# Mutating a minibinder against transmembrane protein 256 homolog

The starting design is a helical minibinder of 94 residues that rests its first and third helices against a helical surface of its target, a eukaryotic transmembrane protein 256 homolog.

Target sequence: MAAVASVGQSVFYKIAGVSGFFAVIAGAYGSHAPSLNKPEAVKYKEVMQTGNLYHLVHTIVLLAVPFANKPKLVGGIFVTGMTLFSGSCYVVALAQNRKLGRLAPVGGTLLMAGWLAFLL

Starting design: SKKEERKLALALLKAHKELQLKVFKMFGGDDKDVKQLKKAYKKQEKKVKKNPKALGLAFLAIDLAMWASLDGEPDKADKAVDKIEKVIDKEAKQ

Structure prediction before any mutation:
């Protein structure tokens, strides 16, 4: 009871709820957006789908973060990594300009670091 | 053990390489840029093999090189990597 109540009060639990809400919206938008359903935009739709997949997966991971040995570190790394990686994917896909994705590698490295930080 | 630490660091660097090569290609890295990135990874593999604790700096060096390359400034990427390699070499002497 107390451990479950503590998880529900975690800032990362609340961040996951908000992030998941917007991840569902982004997925629906990416599927139906006219600019992404043109034949010449196929690769940008794939980028949108990749960004959305990583957004959803790591949103779910935030629900586990309160159980980590160092939840502020793990959660902070994941939130930053998700923002940079999935944010870059969304911006690139919607602007259809691959140069706007220059921060995605940093995001990817942060997501890897977040998983490793569970070991601390 | 130091042998196990080295193996883990090299495996993590390889996983990082596979992810970042895919990301680089996704965001417009051409075959020339990919070749240069693979060369940068070979350099970092040698440094991490000598000093597994340099893994984090190796990640940073690669990410800075990729960022500058995607920004259209490959000369800045080379200079940033050189600066980070000097820091890694200093840490290896300590």
């Amino acid at each position: 009871m107390a451990a479950v109540a503590s998880v529900g009060q975690s800032v990362f639990y609340k961040i996951a709820g908000v992030s998941g809400f917007f991840a569902v919206i982004a997925g629906a938008y990416g599927s139906h957006a006219p600019s992404l359903n043109k034949p010449e935009a196929v690769k940008y739709k794939e980028v949108m789908q990749t960004g959305n997949l990583y957004h959803l997966v790591h949103t779910i991971v935030l629900l586990a973060v309160p159980f980590a040995n160092k939840p502020k570190l793990v959660g902070g790394i994941f939130v930053t990594g998700m923002t940079l990686f999935s944010g870059s994917c969304y911006v690139v896909a919607l602007a259809q300009n691959r140069k706007l994705g220059r921060l995605a590698p940093v995001g990817g490295t942060l997501l890897m670091a977040g998983w490793l930080a569970f070991l601390l | 053990s130091k042998k196990e630490e080295r193996k883990l660091a090299l495996a993590l660097l390889k996983a990082h390489k596979e992810l970042q090569l895919k990301v680089f290609k996704m965001f417009g890295g051409d075959d020339k840029d990919v070749k240069q990135l693979k060369k940068a990874y070979k350099k970092q593999e040698k440094k991490v093999k000598k000093n597994p604790k340099a893994l984090g700096l190796a990640f940073l060096a690669i990410d800075l090189a990729m960022w500058a390359s995607l920004d259209g400034e490959p000369d800045k990427a080379d200079k940033a990597v050189d600066k980070i390699e000097k820091v890694i070499d200093k840490e290896a002497k300590q």

Along binder helix 1, L12, L19, V23, M26 and F27 form a nonpolar strip, interrupted by the polar H16 and Q20. Helix 3 contributes F59, D63 and M66, followed by W67, L70 and D71 around the target's R102.

All structures and changes in binding described here come from computation, not measurement. Each trial mutates the reference, meaning the best design so far, and is compared with it.

## H to L at position 16

The binder's H16 hydrogen bonds to target T109 and lies against target M112. With leucine in its place, predicted affinity decreases. The variant cannot be placed reliably on the target, but leucine's inability to make that hydrogen bond is a plausible cause.

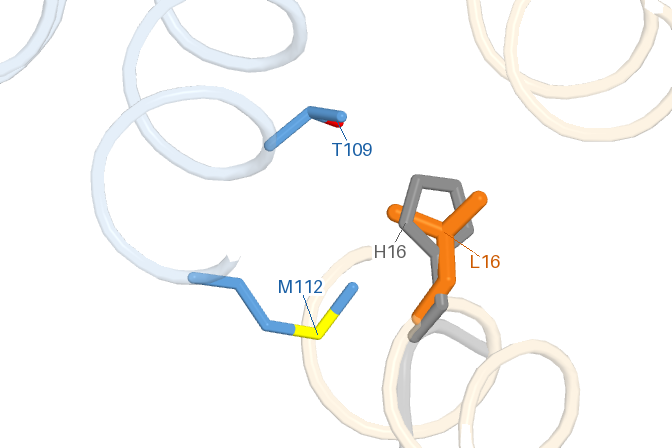
H to L at position 16 near target T109 and M112, with the old side chain in gray, the new one in orange and target residues in blue. Here and below, any dashes link polar atoms that lie close in one sampled model; a bond that most other predictions lack is treated as absent in the text.

## H to Y at position 16

Tyrosine now replaces the same histidine beside target T109 and M112. The predicted loss is large, and no dependable binding arrangement emerges. Tyrosine can hydrogen bond, but its hydroxyl probably sits too far out to stand in for a histidine nitrogen.

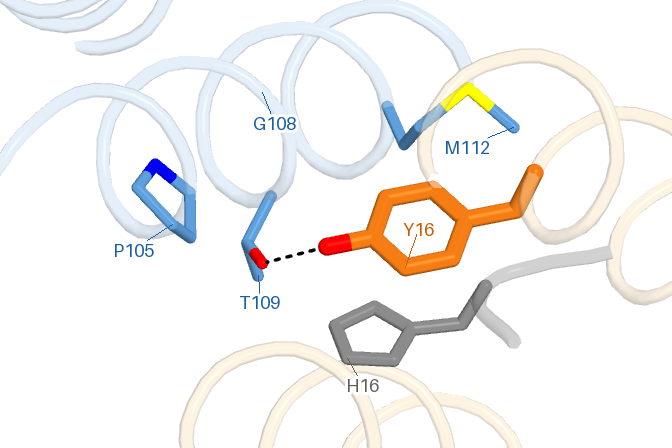
H to Y at position 16, with target P105, G108, T109 and M112.

## Q to M at position 20

The binder's Q20 touches target P105 and hydrogen bonds to its backbone and to target T109. Methionine here is disfavored by the calculation. Its contacts are uncertain, though its similar length suggests that the missing amide is what matters.

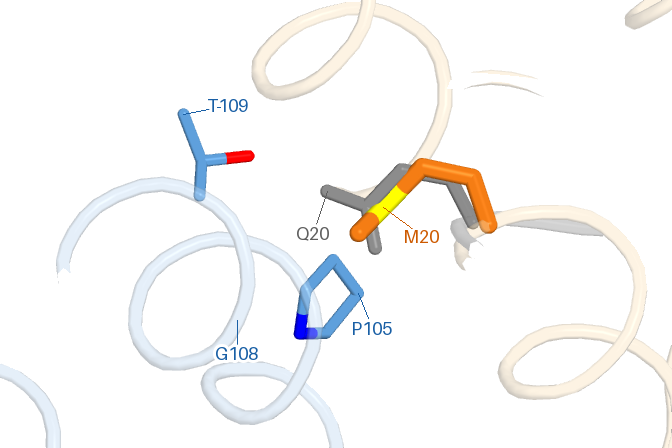
Q to M at position 20, with target P105, G108 and T109.

## F to Q at position 27

This trial puts glutamine in place of the binder's F27, which nestles among target V47, C89, V92, G101 and A104. The modelled interface deteriorates sharply, leaving no trustworthy placement. A flexible polar side chain is presumably a poor substitute for a ring in this largely nonpolar pocket.

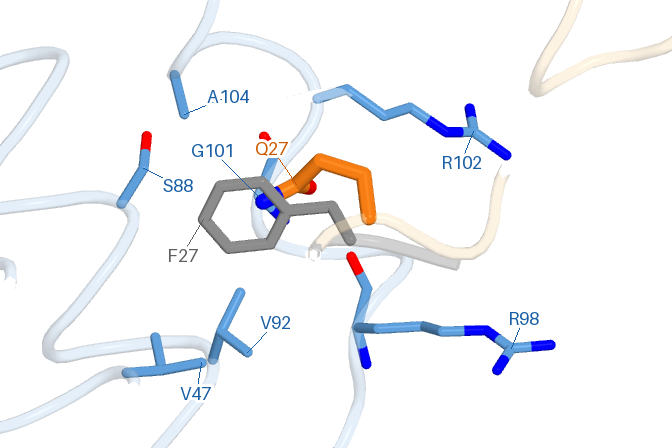
F to Q at position 27, with target residues including V47, V92, G101 and A104.

## V to F at position 23

The binder's V23 leans on target A104 and P105. Phenylalanine leaves predicted affinity about the same, so valine stays. The ring contacts target Y54 and F85 instead, apparently trading one patch for another of similar value.

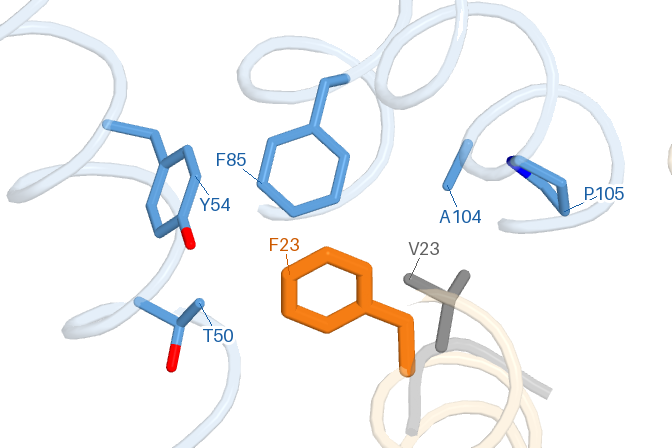
V to F at position 23, with target T50, Y54, F85, A104 and P105.

## D to T at position 63

On binder helix 3, D63 contacts target V106 and hydrogen bonds to target T109. The predicted effect of threonine is negative. With the binding geometry unresolved, one can only infer that its hydroxyl does not reproduce the reach or charge of aspartate.

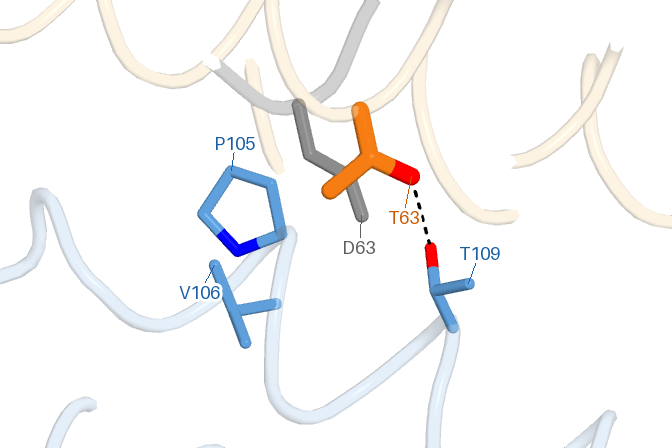
D to T at position 63, with target P105, V106 and T109.

## H to F at position 16

Phenylalanine takes the place of the binder histidine that meets target T109 and M112. The calculation strongly disfavors it and settles on no clear complex. Both six-membered rings fare worse than leucine, which suggests that crowding adds to the cost of losing histidine's hydrogen bond.

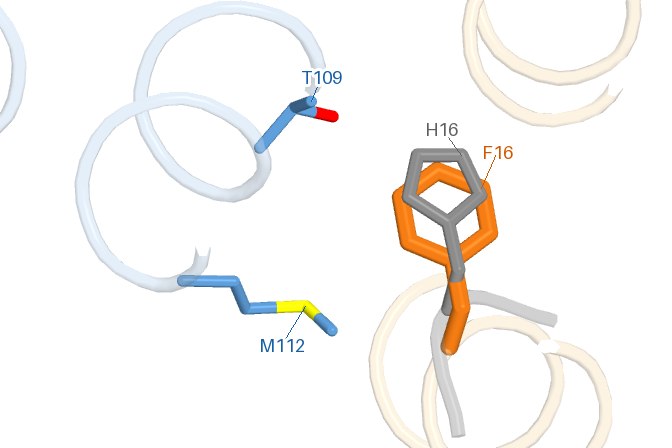
H to F at position 16, with target T109 and M112.

## D to L at position 63

Leucine roughly keeps the shape of the binder's D63, next to target V106 and T109, while removing its charge. The result is a predicted loss, with no reliable picture of the contacts. Taken with threonine, this points to a need for the carboxylate's hydrogen bond to target T109.

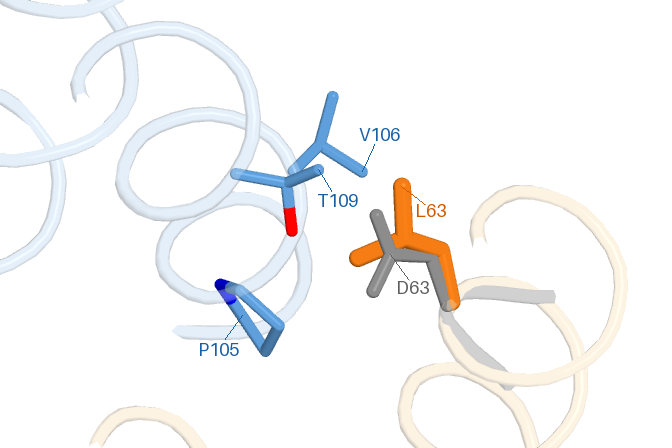
D to L at position 63, with target P105, V106 and T109.

## A to I at position 15

The binder's A15 only grazes target M112. Mutation to isoleucine is essentially neutral in the calculation, and the starting design remains the reference. The larger side chain is just as marginal a contact, probably because this position lies at the rim of the interface.

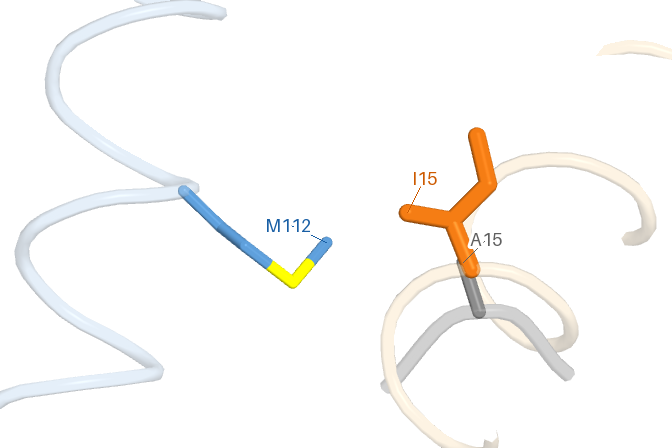
A to I at position 15, with target M112.

## W to S at position 67

A small serine replaces the binder's W67, which rests against target R102. Predicted affinity increases, and this variant becomes the reference.

S67 still touches target R102 and now hydrogen bonds to its backbone, while the binder's D63 gains contact with target P105. Removing the bulky ring may let helix 3 settle closer, with the hydroxyl supplying a short polar link.

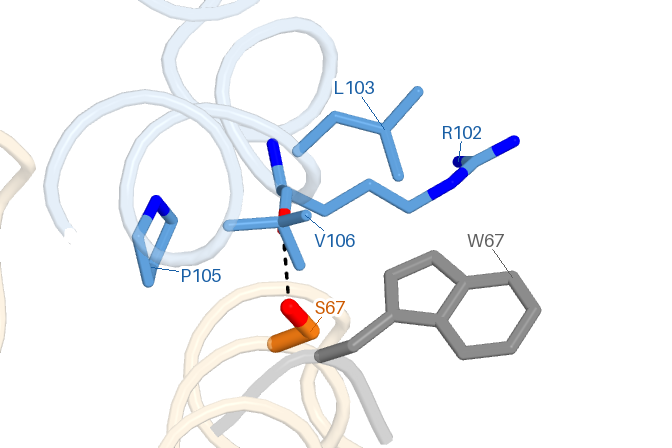
W to S at position 67, with target R102, L103, P105 and V106.

## S to L at position 69

The binder's S69 has no consistent contact with the target. With leucine there, the modelled interface improves, and the mutation joins S67 in the reference.

L69 merely brushes target R98, so the contacts do not explain the gain. Leucine favors helices more than serine does and might steady this end of helix 3.

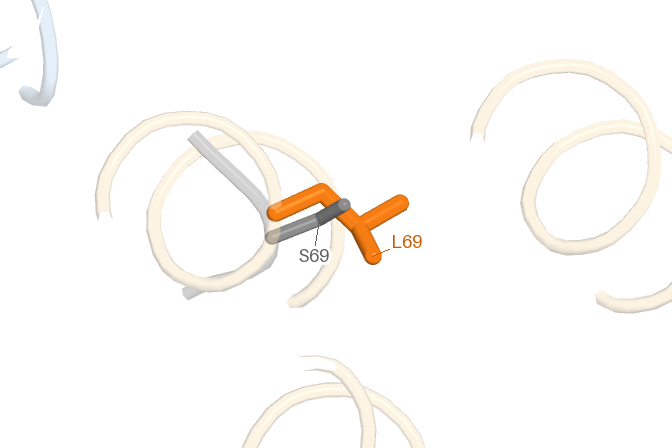
S to L at position 69, with no target residue near enough to be drawn.

## D to E at position 33

On binder helix 2, D33 makes only glancing contact with target R98. Glutamate keeps the charge and lengthens the side chain by one carbon. The predicted gain is large, and E33 is carried forward.

E33 forms a salt bridge with target R98. The backbones of binder L69 and L70 also gain hydrogen bonds to that arginine, and binder M26 picks up target E46. The extra reach likely holds the arginine where the end of helix 3 can engage it too.

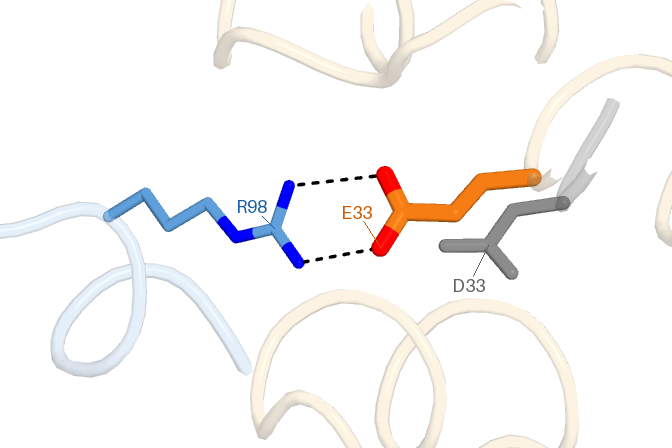
D to E at position 33, with target R98.

## E to Q at position 33

Glutamine keeps the length of the binder's E33 but removes the charge that pairs with target R98. Predicted affinity decreases steeply, so glutamate stays.

Q33 makes no lasting target contact. The backbone bonds from binder L69 and L70 disappear, as does the contact between binder M26 and target E46. Aspartate has the charge and glutamine the length, but this position appears to need both.

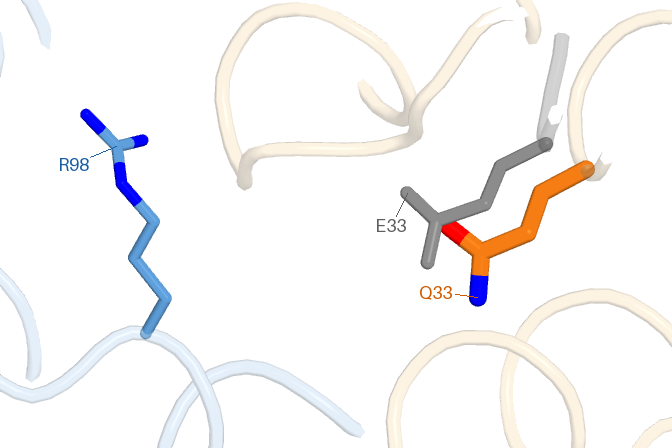
E to Q at position 33, with target R98.

## D to E at position 71

The binder's D71 forms a salt bridge with target R102. Lengthening it to glutamate makes little predicted difference, and the reference is unchanged. E71 keeps the bridge and lies against the arginine, so extra reach seems unnecessary where aspartate already meets its partner.

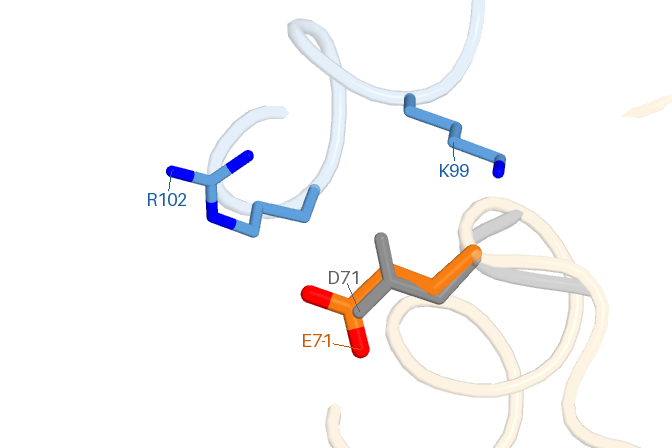
D to E at position 71, with target K99 and R102.

## M to W at position 26

In the reference, binder M26 touches target E46, V47 and T50. Tryptophan has a negative predicted effect and is not kept. It retains only the contact with T50, perhaps because a rigid ring cannot follow this surface as methionine does.

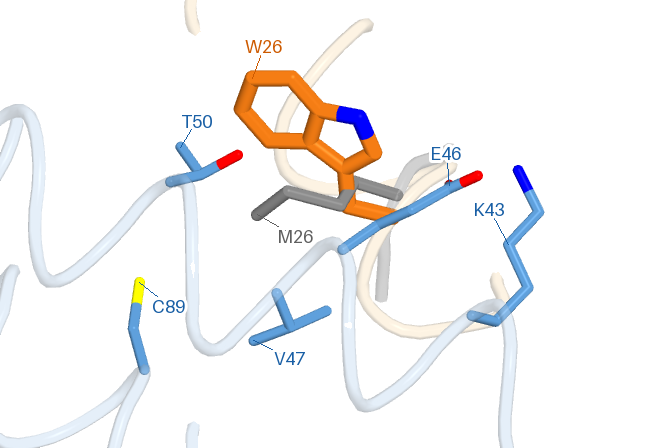
M to W at position 26, with target K43, E46, V47, T50 and C89.

## D to W at position 71

Here tryptophan replaces the binder aspartate paired with target R102. Predicted affinity holds roughly steady, and D71 remains. W71 gives up the salt bridge but lies against target K99 and R102, whose long side chains may offer enough packing to compensate.

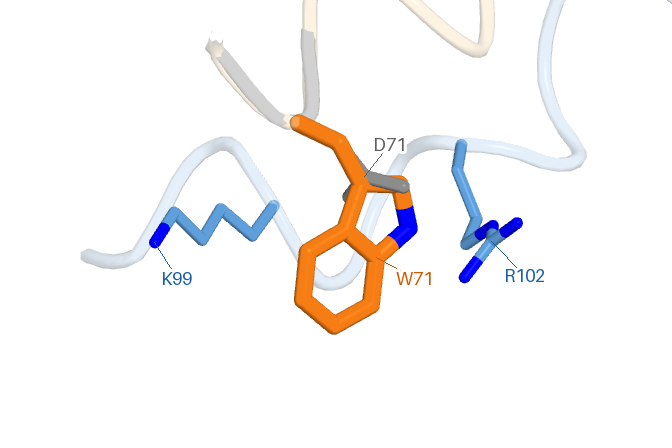
D to W at position 71, with target K99 and R102.

## The resulting design

The best design overall combines W to S at position 67, S to L at position 69 and D to E at position 33. The calculation strongly favors it over the start and models its interface with confidence.

Final sequence: SKKEERKLALALLKAHKELQLKVFKMFGGDDKEVKQLKKAYKKQEKKVKKNPKALGLAFLAIDLAMSALLDGEPDKADKAVDKIEKVIDKEAKQ

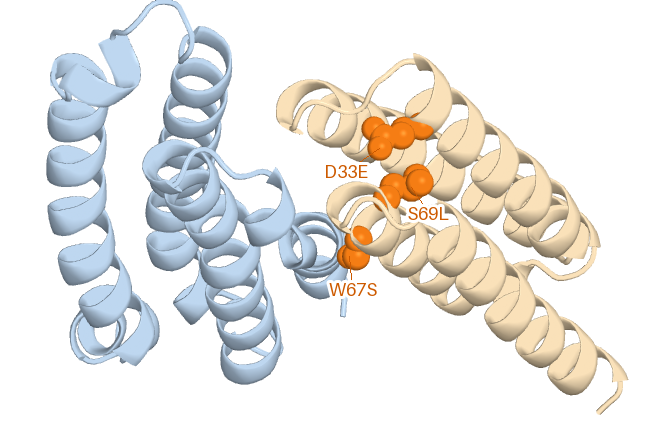
The whole final complex, with the target in pale blue, the binder in pale orange and side chains that differ from the start as orange spheres.

## What this target wants from a binder

The predictions favor a polar center with nonpolar packing around it. Binder H16, Q20 and D63 all hydrogen bond to target T109, and every replacement tried for them is disfavored, especially larger rings at position 16. Binder F27 suits the nonpolar pocket by target V47 and C89 far better than glutamine does, while flexible M26 is preferred to tryptophan.

Target R98 calls for a negative charge with enough reach, supplied by binder E33 and supported in the final model by backbone hydrogen bonds from binder G28, L69 and L70. On binder helix 3, the calculation prefers a small hydrogen bonding serine to tryptophan at position 67, and leucine to serine at position 69.

Binder positions 15, 23 and 71 tolerate the larger residues tried, without a clear predicted gain. The changes to avoid, according to the predictions, are disturbing the hydrogen bonds to target T109, making binder position 27 polar, and shortening or neutralizing binder E33.